User: D125 catches my eye on RusA, a bacterial enzyme that cuts Holliday junctions: two arginines of a small designed binder, R9 and R14, both form salt bridges with this one loop acid. The binder's strand 6 also runs along the target's strand at Y9 and Y11, and other side chains face a target helix that carries L41, E48 and R51. I'd like to take the swaps one design at a time.
Target, RusA: MSELIASFYAYGDPAPQGSLKHVGGGRLVDSSRRLRPWRQLVTAAAREALRVSGQTEPHLGPVQVLAVLTVPKPKSAPKRIQTWPSKRPDVDKLARAILDALTDAGVWHDDAQVVELTAVKVYPDEHPLALPTTGAYIQIWSVTE
Starting binder: MKKVDVMFRDPETRKVARFTAKLKPGESVEFPFEDYLIEVELEEVDGEPPVAVLEILKKDKKGNYKPVGIQVNEILEQ

Predicted complex (target, then binder):
Amino acid sequence: MSELIASFYAYGDPAPQGSLKHVGGGRLVDSSRRLRPWRQLVTAAAREALRVSGQTEPHLGPVQVLAVLTVPKPKSAPKRIQTWPSKRPDVDKLARAILDALTDAGVWHDDAQVVELTAVKVYPDEHPLALPTTGAYIQIWSVTE
Amino acid sequence: MKKVDVMFRDPETRKVARFTAKLKPGESVEFPFEDYLIEVELEEVDGEPPVAVLEILKKDKKGNYKPVGIQVNEILEQ
């Protein structure tokens, strides 16, 4: 039924899409200065994963995406107790950045093809698919119909 | 040249290897680690600092190395 199109690890600092903050004087700026480098890191990883799989054209059908986002654990959090990152950045904004990066990589023609998105925000090593440091683990699956 | 200092963790055993090299953009180096062969390349990213791209190969039952994964790391500032 489903086949793996691509999977990869990207080690960097996950950044949310569309987060703005005030910087004084009534101005708004993107609160994540790492968004562009983060998105380009993910795009590079996706392009390499597609190259290795031998895919040369964007996928045409429906897809499912798993995105496991490993974010920094605050120093004030208990080191010996597994906890969940229930603070900013919002997981949907992190996922938005991932989908935009995958579109840029040519995984699909349009991210409207994503019929199922699973996005999980975790601390390092506190989930089976969490990385040992910050970054993302991404899987993209075709849906057979 | 750029110093590349990256970590690979075996997803099955969770054992860690650390690789260090100085590379020019487009240059690569291979690191053996157990049944893996890790090819590390420094890749230019348009308008951004370069990244380290790791192509992860693993020896199959026939003894041939097959690609099993892609890892990309940001290059840490000096």

Expert: One caution first: the structures here are models, and every verdict on binding comes from computed interface scores, not from measured affinities. The starting binder is our first working design.

User: The first design joins E43D/D46S/E55S. In the working design E43 sits near the target's like-charged E48, D46 only grazes Q40, and E55, on strand 5, forms a salt bridge with the target's R51. Does this enhance predicted binding?

Expert: No, it is predicted to reduce binding, so the working design stays. None of the three new residues keeps a steady contact. Serine has no charge to offer R51, which may be part of the loss, but the swaps come together and can't be separated.

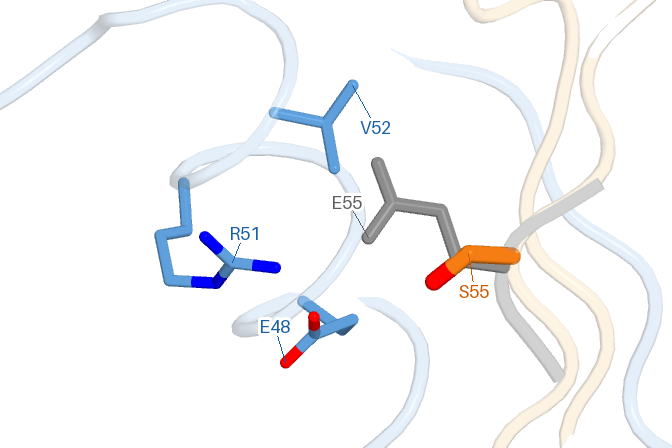
E55→S beside the target's E48, R51 and V52, with the old side chain in gray, the new one in orange and the target in blue. Dashes in these pictures mark polar contacts in a single prediction; only those that persist from model to model count as bonds in the text.

User: Next is E74→P alone, at the end of strand 6. E74 shares a backbone hydrogen bond with the target's Y11, rests on G12 and forms a salt bridge with R34. How does the variant bind compared with the working design?

Expert: Much more weakly, by prediction, and the swap is dropped. The model settles on no dependable pose, so there are no new contacts to read. Proline lacks the backbone N–H of other residues and carries no charge for R34; either could contribute.

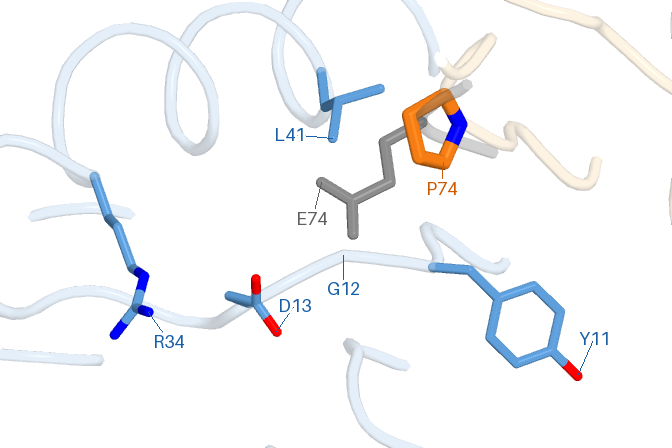
E74→P near the target's Y11, G12, D13, R34 and L41.

User: Now E48M/V51A/E55D. The binder's E48, in a loop, bridges to the target's R36 and touches P37 and Q40; V51 lies against L41; E55 pairs with R51. Does this compromise predicted binding?

Expert: Yes, binding is expected to be badly compromised, and the working design is unchanged. Again no reliable pose emerges. Methionine gives up the charge facing R36 and alanine offers L41 less surface, but which swap matters most is unknown.

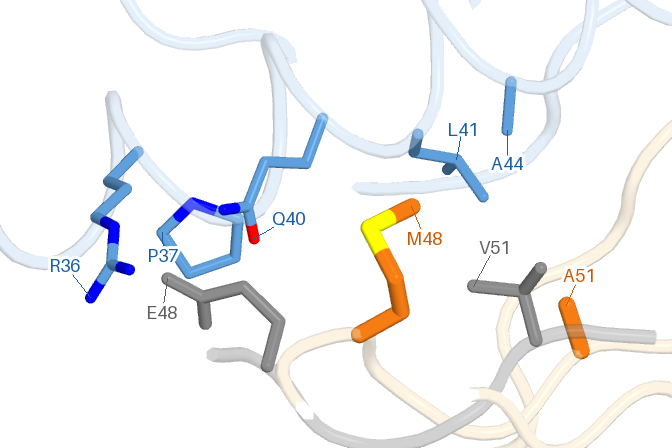
E48→M and V51→A near the target's R36, P37, Q40, L41 and A44.

User: What about I70→V by itself? I70 is mid-strand 6, touching the target's F8, E48, A49 and V52, and its backbone bonds with Y9. Does the swap enhance predicted binding?

Expert: No, predicted binding is essentially unaltered, so the swap isn't carried forward. V70 keeps every one of those contacts, backbone bond included. Valine is smaller but just as greasy, which probably explains the tie.

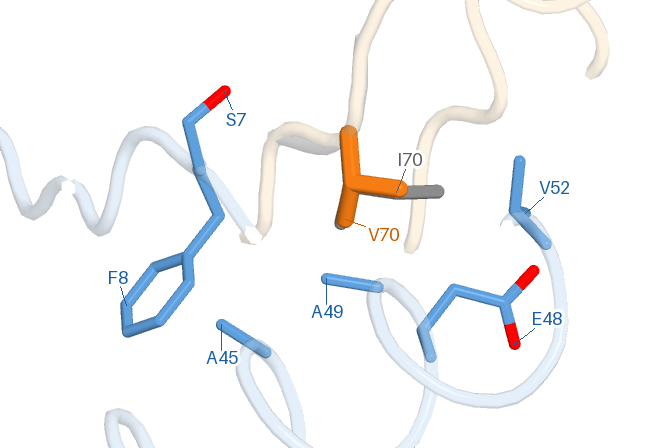
I70→V among the target's S7, F8, A45, E48, A49 and V52.

User: Then R9K/G47Y/I70F. R9 bridges to D125, hydrogen-bonds to the backbone of A130 and lies on P132; G47 grazes R36; I70 is as before. How does this one bind against the working design?

Expert: Far more weakly, according to the model, so nothing is kept. No trustworthy pose comes out, and the contacts therefore can't explain the fall. Phenylalanine's extra bulk at 70 is one suspect among three.

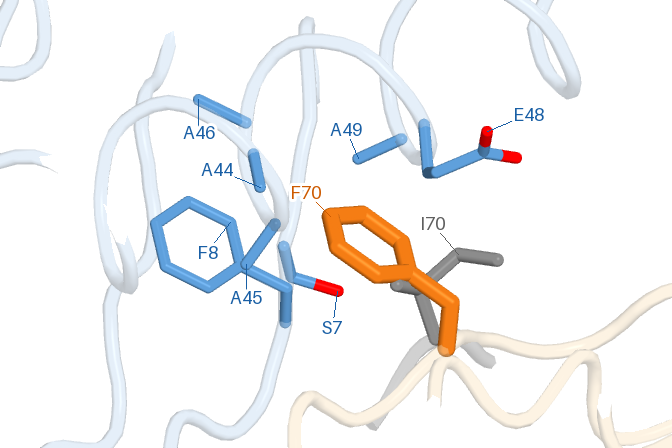
I70→F, with the variant laid onto the earlier design's pose, near the target's S7, F8, A44, A45, A46, E48 and A49.

User: V51N/E55M/I70L touches the same three partners: L41 for V51, R51 for E55, and the F8 to V52 patch for I70. Is predicted binding compromised?

Expert: Yes, severely, and the working design stands. The pose is again unreliable. Asparagine puts a polar group against greasy L41, a plausible cost, though the other two swaps may matter as much.

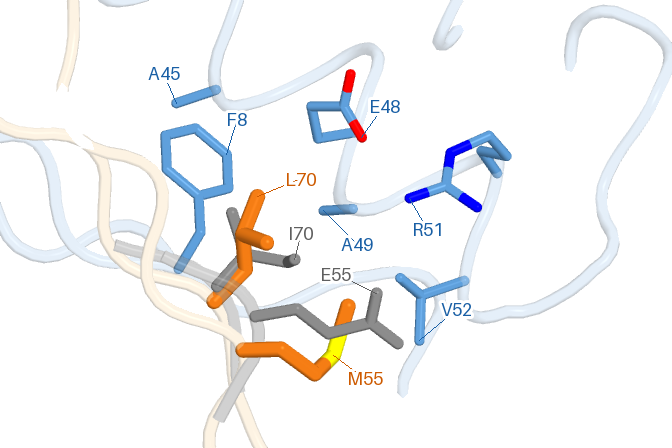
I70→L and E55→M near the target's F8, A45, E48, A49, R51 and V52.

User: Let's try E41→R alone. E41 is on strand 4 and has no steady contact with the target. Does reversing its charge enhance predicted binding?

Expert: Yes, it is predicted to enhance binding by a large margin, and R41 joins the working design. It forms a salt bridge with the target's E48, although it also sits near the like-charged R51. The new attraction to E48 is the likely gain, and with a single swap the credit is clear.

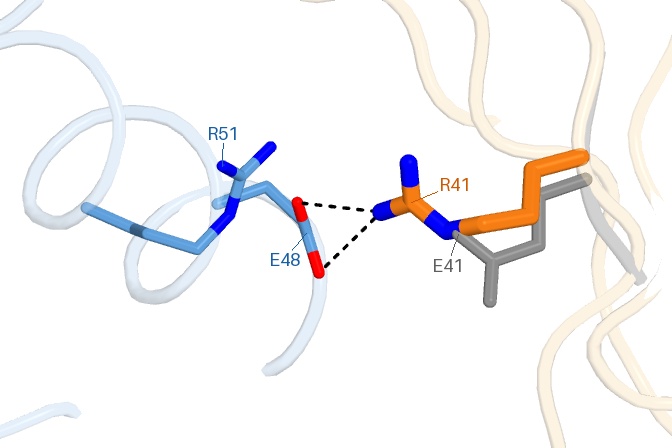
E41→R beside the target's E48 and R51.

User: On that new working design, R14K/E48R/I70M. R14 bridges to D125, the binder's E48 bridges to R36 and touches P37 and Q40, and I70 fills its usual patch. How does it bind by comparison?

Expert: Just about as the working design does, by prediction, so the swaps are left out. The pose is different, though. K14 loses D125, the binder's R48 now bridges to the target's E48 and lies on R51, and M70 meets V52 and S53. The new bridge may offset the lost ones.

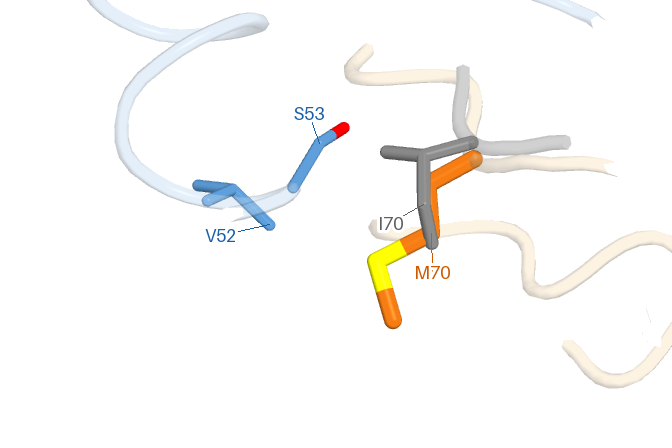
I70→M near the target's V52 and S53, with the old binder laid onto the new pose.

User: I70→V again, now with R41 in place. I70 still touches F8, E48, A49 and V52 and bonds with Y9. Does that compromise predicted binding?

Expert: No, predicted binding stays intact, with no real gain either, so I70 remains. V70 holds the same contacts. As before, one aliphatic side chain seems to stand in for another.

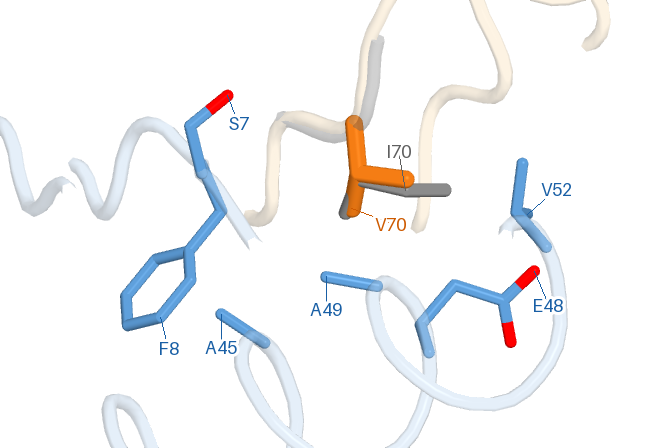
I70→V in the R41 background, near the target's S7, F8, A45, E48, A49 and V52.

User: M7W/I70Y/V72I, then. M7 lies on the target's Y11 and P132; I70 is unchanged; V72 bonds through its backbone with Y9 and Y11 and presses on L41 and A45. Does this enhance predicted binding?

Expert: No, it is predicted to reduce binding sharply, and the working design is kept. There is no dependable pose to read. All three side chains grow, so crowding is possible, but the contacts can't confirm it.

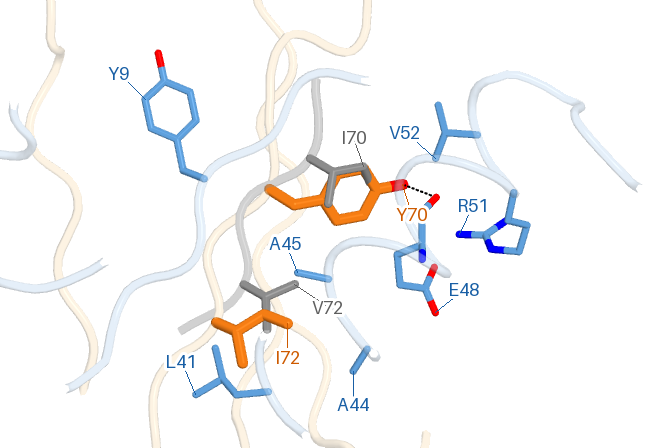
I70→Y and V72→I near the target's Y9, L41, A44, A45, E48, R51 and V52.

User: And M7A/E55R/I70L? M7 touches Y11 and P132, E55 bridges to R51 and lies on V52, and I70 holds its patch. How does it compare?

Expert: It is modelled as binding far more weakly, so it goes no further. The pose is unreliable once more. R55 would put like charge near the target's R51, a reasonable suspect, but not an isolated one.

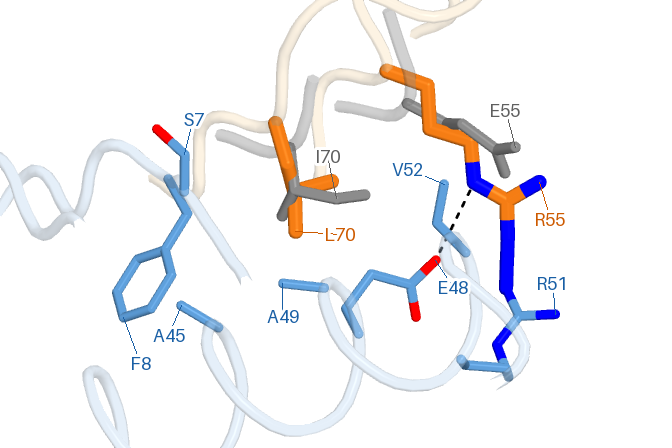
I70→L and E55→R near the target's S7, F8, A45, E48, A49, R51 and V52.

User: R14L/I70V/V72F next. R14 bridges to D125, I70 fills its patch, and V72 sits against L41 and A45. Is predicted binding compromised?

Expert: Yes, heavily, and the working design doesn't change. No firm pose results. I70→V is neutral when tried alone, so suspicion falls on the other two: leucine has no charge for D125, and phenylalanine is much bulkier than valine.

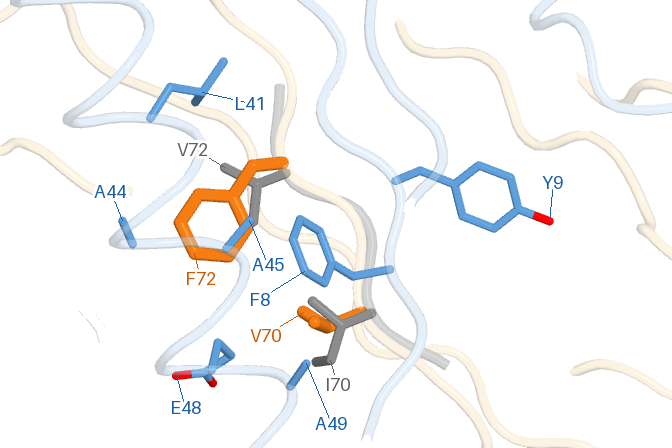
V72→F and I70→V near the target's F8, Y9, L41, A44, A45, E48 and A49.

User: E74→V on its own. In this working design E74 bonds with Y11 through its backbone and rests on G12. Does the swap enhance predicted binding?

Expert: No, it is expected to reduce binding greatly, so E74 stays. The pose changes, and V74 now lies on the target's A45 and E48 rather than at Y11 and G12. The shift in pose goes with the loss, but the contacts don't say why valine triggers it.

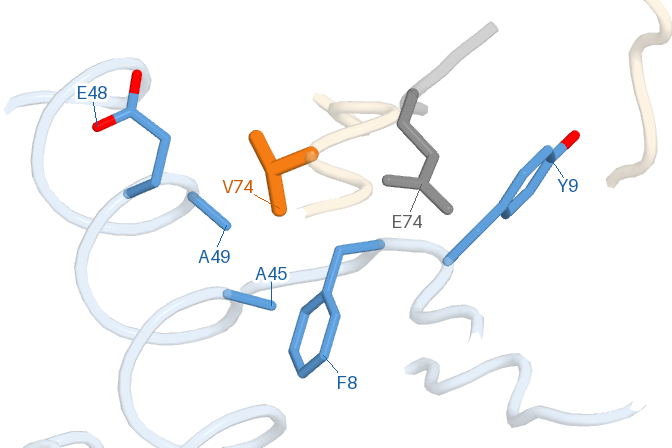
E74→V near the target's F8, Y9, A45, E48 and A49, with the old binder laid onto the new pose.

User: Now R9V/P67V/Q71F. R9 serves D125, A130 and P132; P67 touches V52; Q71 lies along Y9 and Y11. How does this bind against the working design?

Expert: Much more weakly, by prediction, and none of it is adopted. The pose shifts. V9 still meets P132, V67 meets V52 and F71 meets both tyrosines, but the salt bridge to D125 and the bond to A130's backbone are gone. Valine's missing charge is a likely cost.

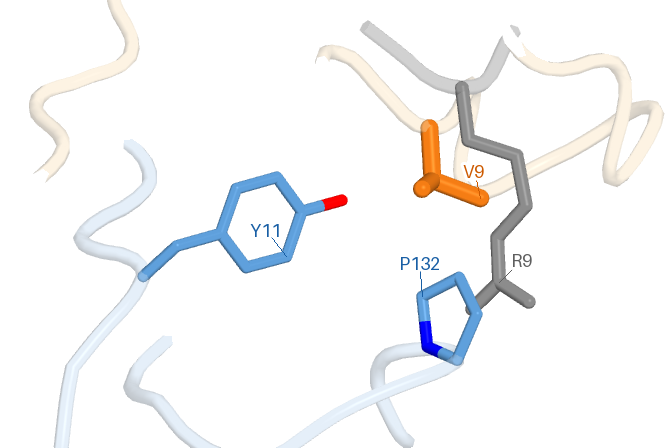
R9→V near the target's Y11 and P132, with the old binder laid onto the new pose.

User: R41K/D46L/N73Y keeps a positive charge at 41. R41 bridges to the target's E48, D46 grazes R36 and Q40, and N73 lies on Y11. Does it compromise predicted binding?

Expert: Yes, by a wide margin, so R41 remains. K41 and L46 make no steady contact, while Y73 still touches Y11. The binder's E48 also loses R36 and P37. The missing bridge to the target's E48 probably hurts, though the bundle doesn't prove it.

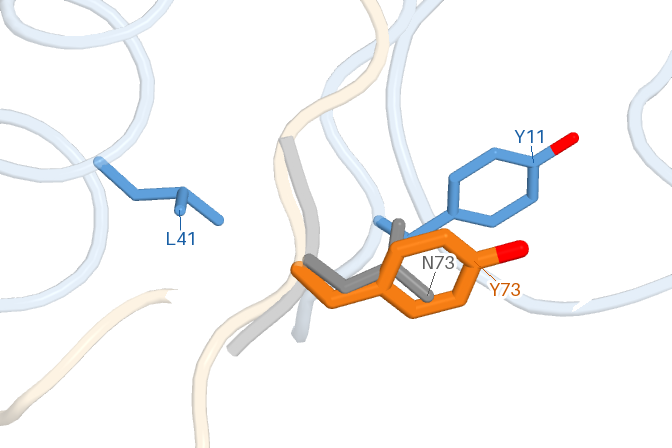
N73→Y near the target's Y11 and L41.

User: V51L/E55V/I70V returns to three familiar positions. V51 presses on L41, E55 bridges to R51 and lies on V52, and I70 fills its patch. Does this enhance predicted binding?

Expert: Yes, it is predicted to enhance binding plainly, and all three swaps are carried forward. L51 stays on L41, V70 keeps its contacts, and V55 trades the bridge for contact with the target's E48 and V52. Greasy contact with V52 may help, but the gain belongs to the set.

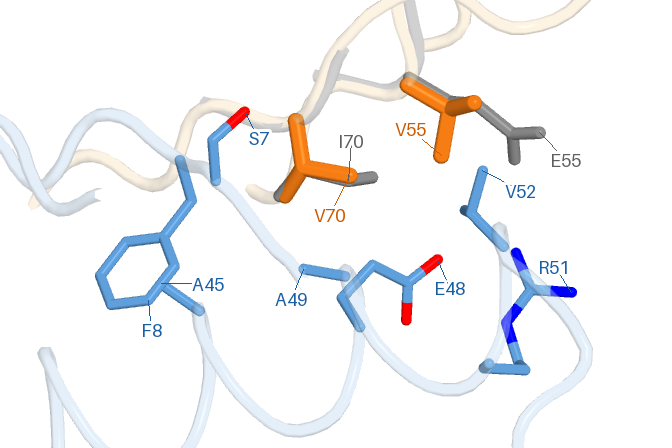
I70→V and E55→V near the target's S7, F8, A45, E48, A49, R51 and V52.

User: From there, R9K/R41K/E48I. R9 holds D125, A130 and P132; R41 holds the target's E48; the binder's E48 holds R36, P37 and Q40. How does it compare?

Expert: It is predicted to bind far more weakly, and the working design holds. K9 keeps D125 and P132 but loses the bond to A130's backbone, K41 finds no steady partner, and I48 keeps P37 and Q40 without a charge for R36. Lost polar contacts are the likely theme.

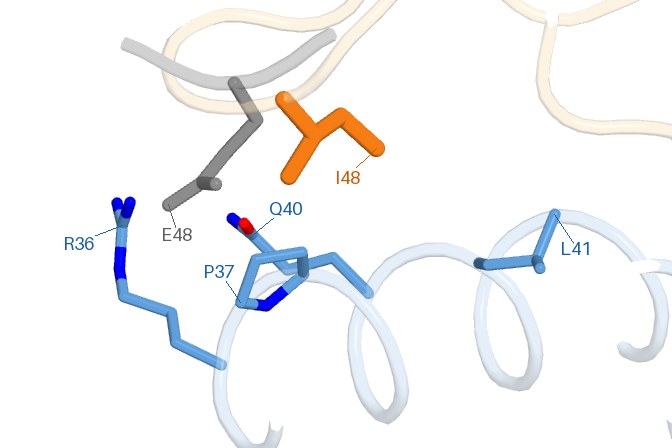
E48→I near the target's R36, P37, Q40 and L41.

User: V45E/V53I/E74P brings proline back at 74. V45 just grazes Q40, V53 lies on the target's E48, and E74 has its backbone bond with Y11. Is predicted binding compromised?

Expert: No, it looks intact, but not improved, so the swaps are set aside. E45 touches nothing steadily, I53 stays on E48, and P74 lies on Y11 without the backbone bond. Losing that bond is evidently not ruinous in this background, perhaps because proline's ring still meets the tyrosine.

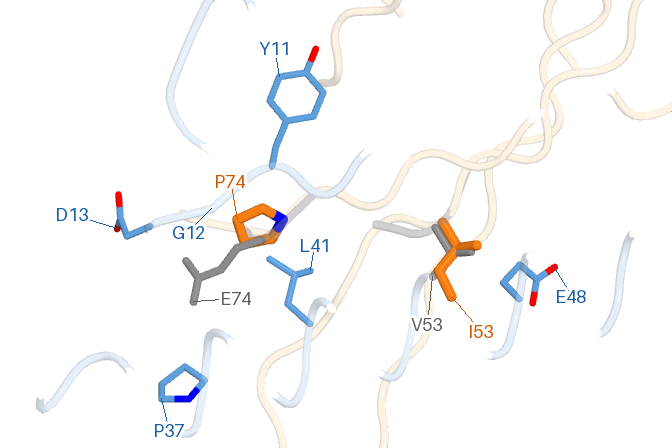
E74→P and V53→I near the target's Y11, G12, D13, P37, L41 and E48.

User: Proline again, in P49Q/E74P/L76P. P49 grazes P37, E74 bonds with Y11, and L76, in the tail loop, has no steady contact. Does this enhance predicted binding?

Expert: Yes, plainly, according to the predictions, and all three swaps enter the working design. Q49 hydrogen-bonds to P37's backbone, P74 lies on Y11 and L41, and P76 still touches nothing steadily. Glutamine's polar side chain gives it a bond that proline's cannot, a possible source of the gain, but the three aren't separated.

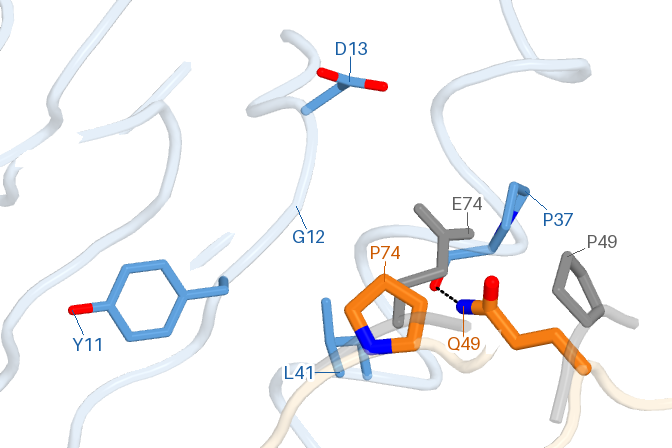
E74→P and P49→Q near the target's Y11, G12, D13, P37 and L41.

User: So which design comes out on top overall?

Expert: This last one. It carries E41R/P49Q/V51L/E55V/I70V/E74P/L76P and is predicted to bind far better than the starting binder. Whether it binds in reality is unknown.
Final binder: MKKVDVMFRDPETRKVARFTAKLKPGESVEFPFEDYLIEVRLEEVDGEQPLAVLVILKKDKKGNYKPVGVQVNPIPEQ

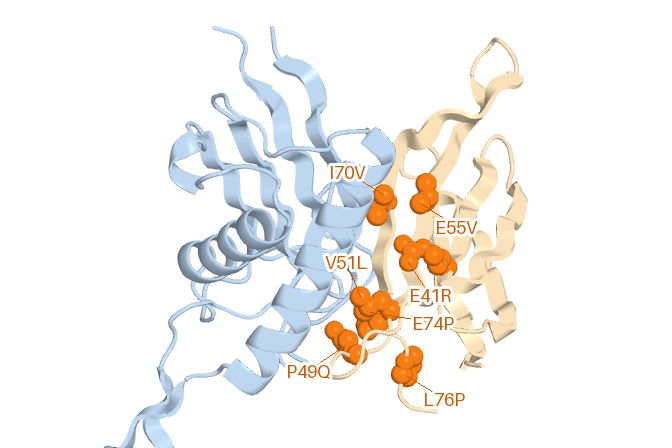
The whole final complex, with the target in pale blue, the binder in pale orange and the side chains that differ from the start as orange spheres.

User: What does this target want from a binder?

Expert: The predictions favor arginine at 41, facing the target's E48; that is the clearest lesson, because the swap was tried alone. Lysine there loses the contact, and both designs carrying it fall, though with other swaps aboard.

They favor arginine at 9, for D125, A130's backbone and P132. Lysine and valine appear only in failing sets. R14 also serves D125; leucine sits in a failing set, while lysine is tolerated in one that changes the pose.

Along the helix, small to medium greasy side chains suit 51, 53, 55 and 70, against L41, E48 and V52. At 70, valine equals isoleucine; phenylalanine, tyrosine and leucine occur only in failing sets. At 55, valine belongs to a winning set, but methionine to a losing one, so greasiness alone is no guarantee.

On strand 6, keep V72, whose backbone pairs with Y9 and Y11, and avoid bulk there, with the caution that its larger replacements were never tested alone. Position 74 depends on context: proline fails alone in the starting binder yet fits later sets, while valine alone fails. At 49, a polar side chain that reaches P37's backbone looks promising, but unproven by itself.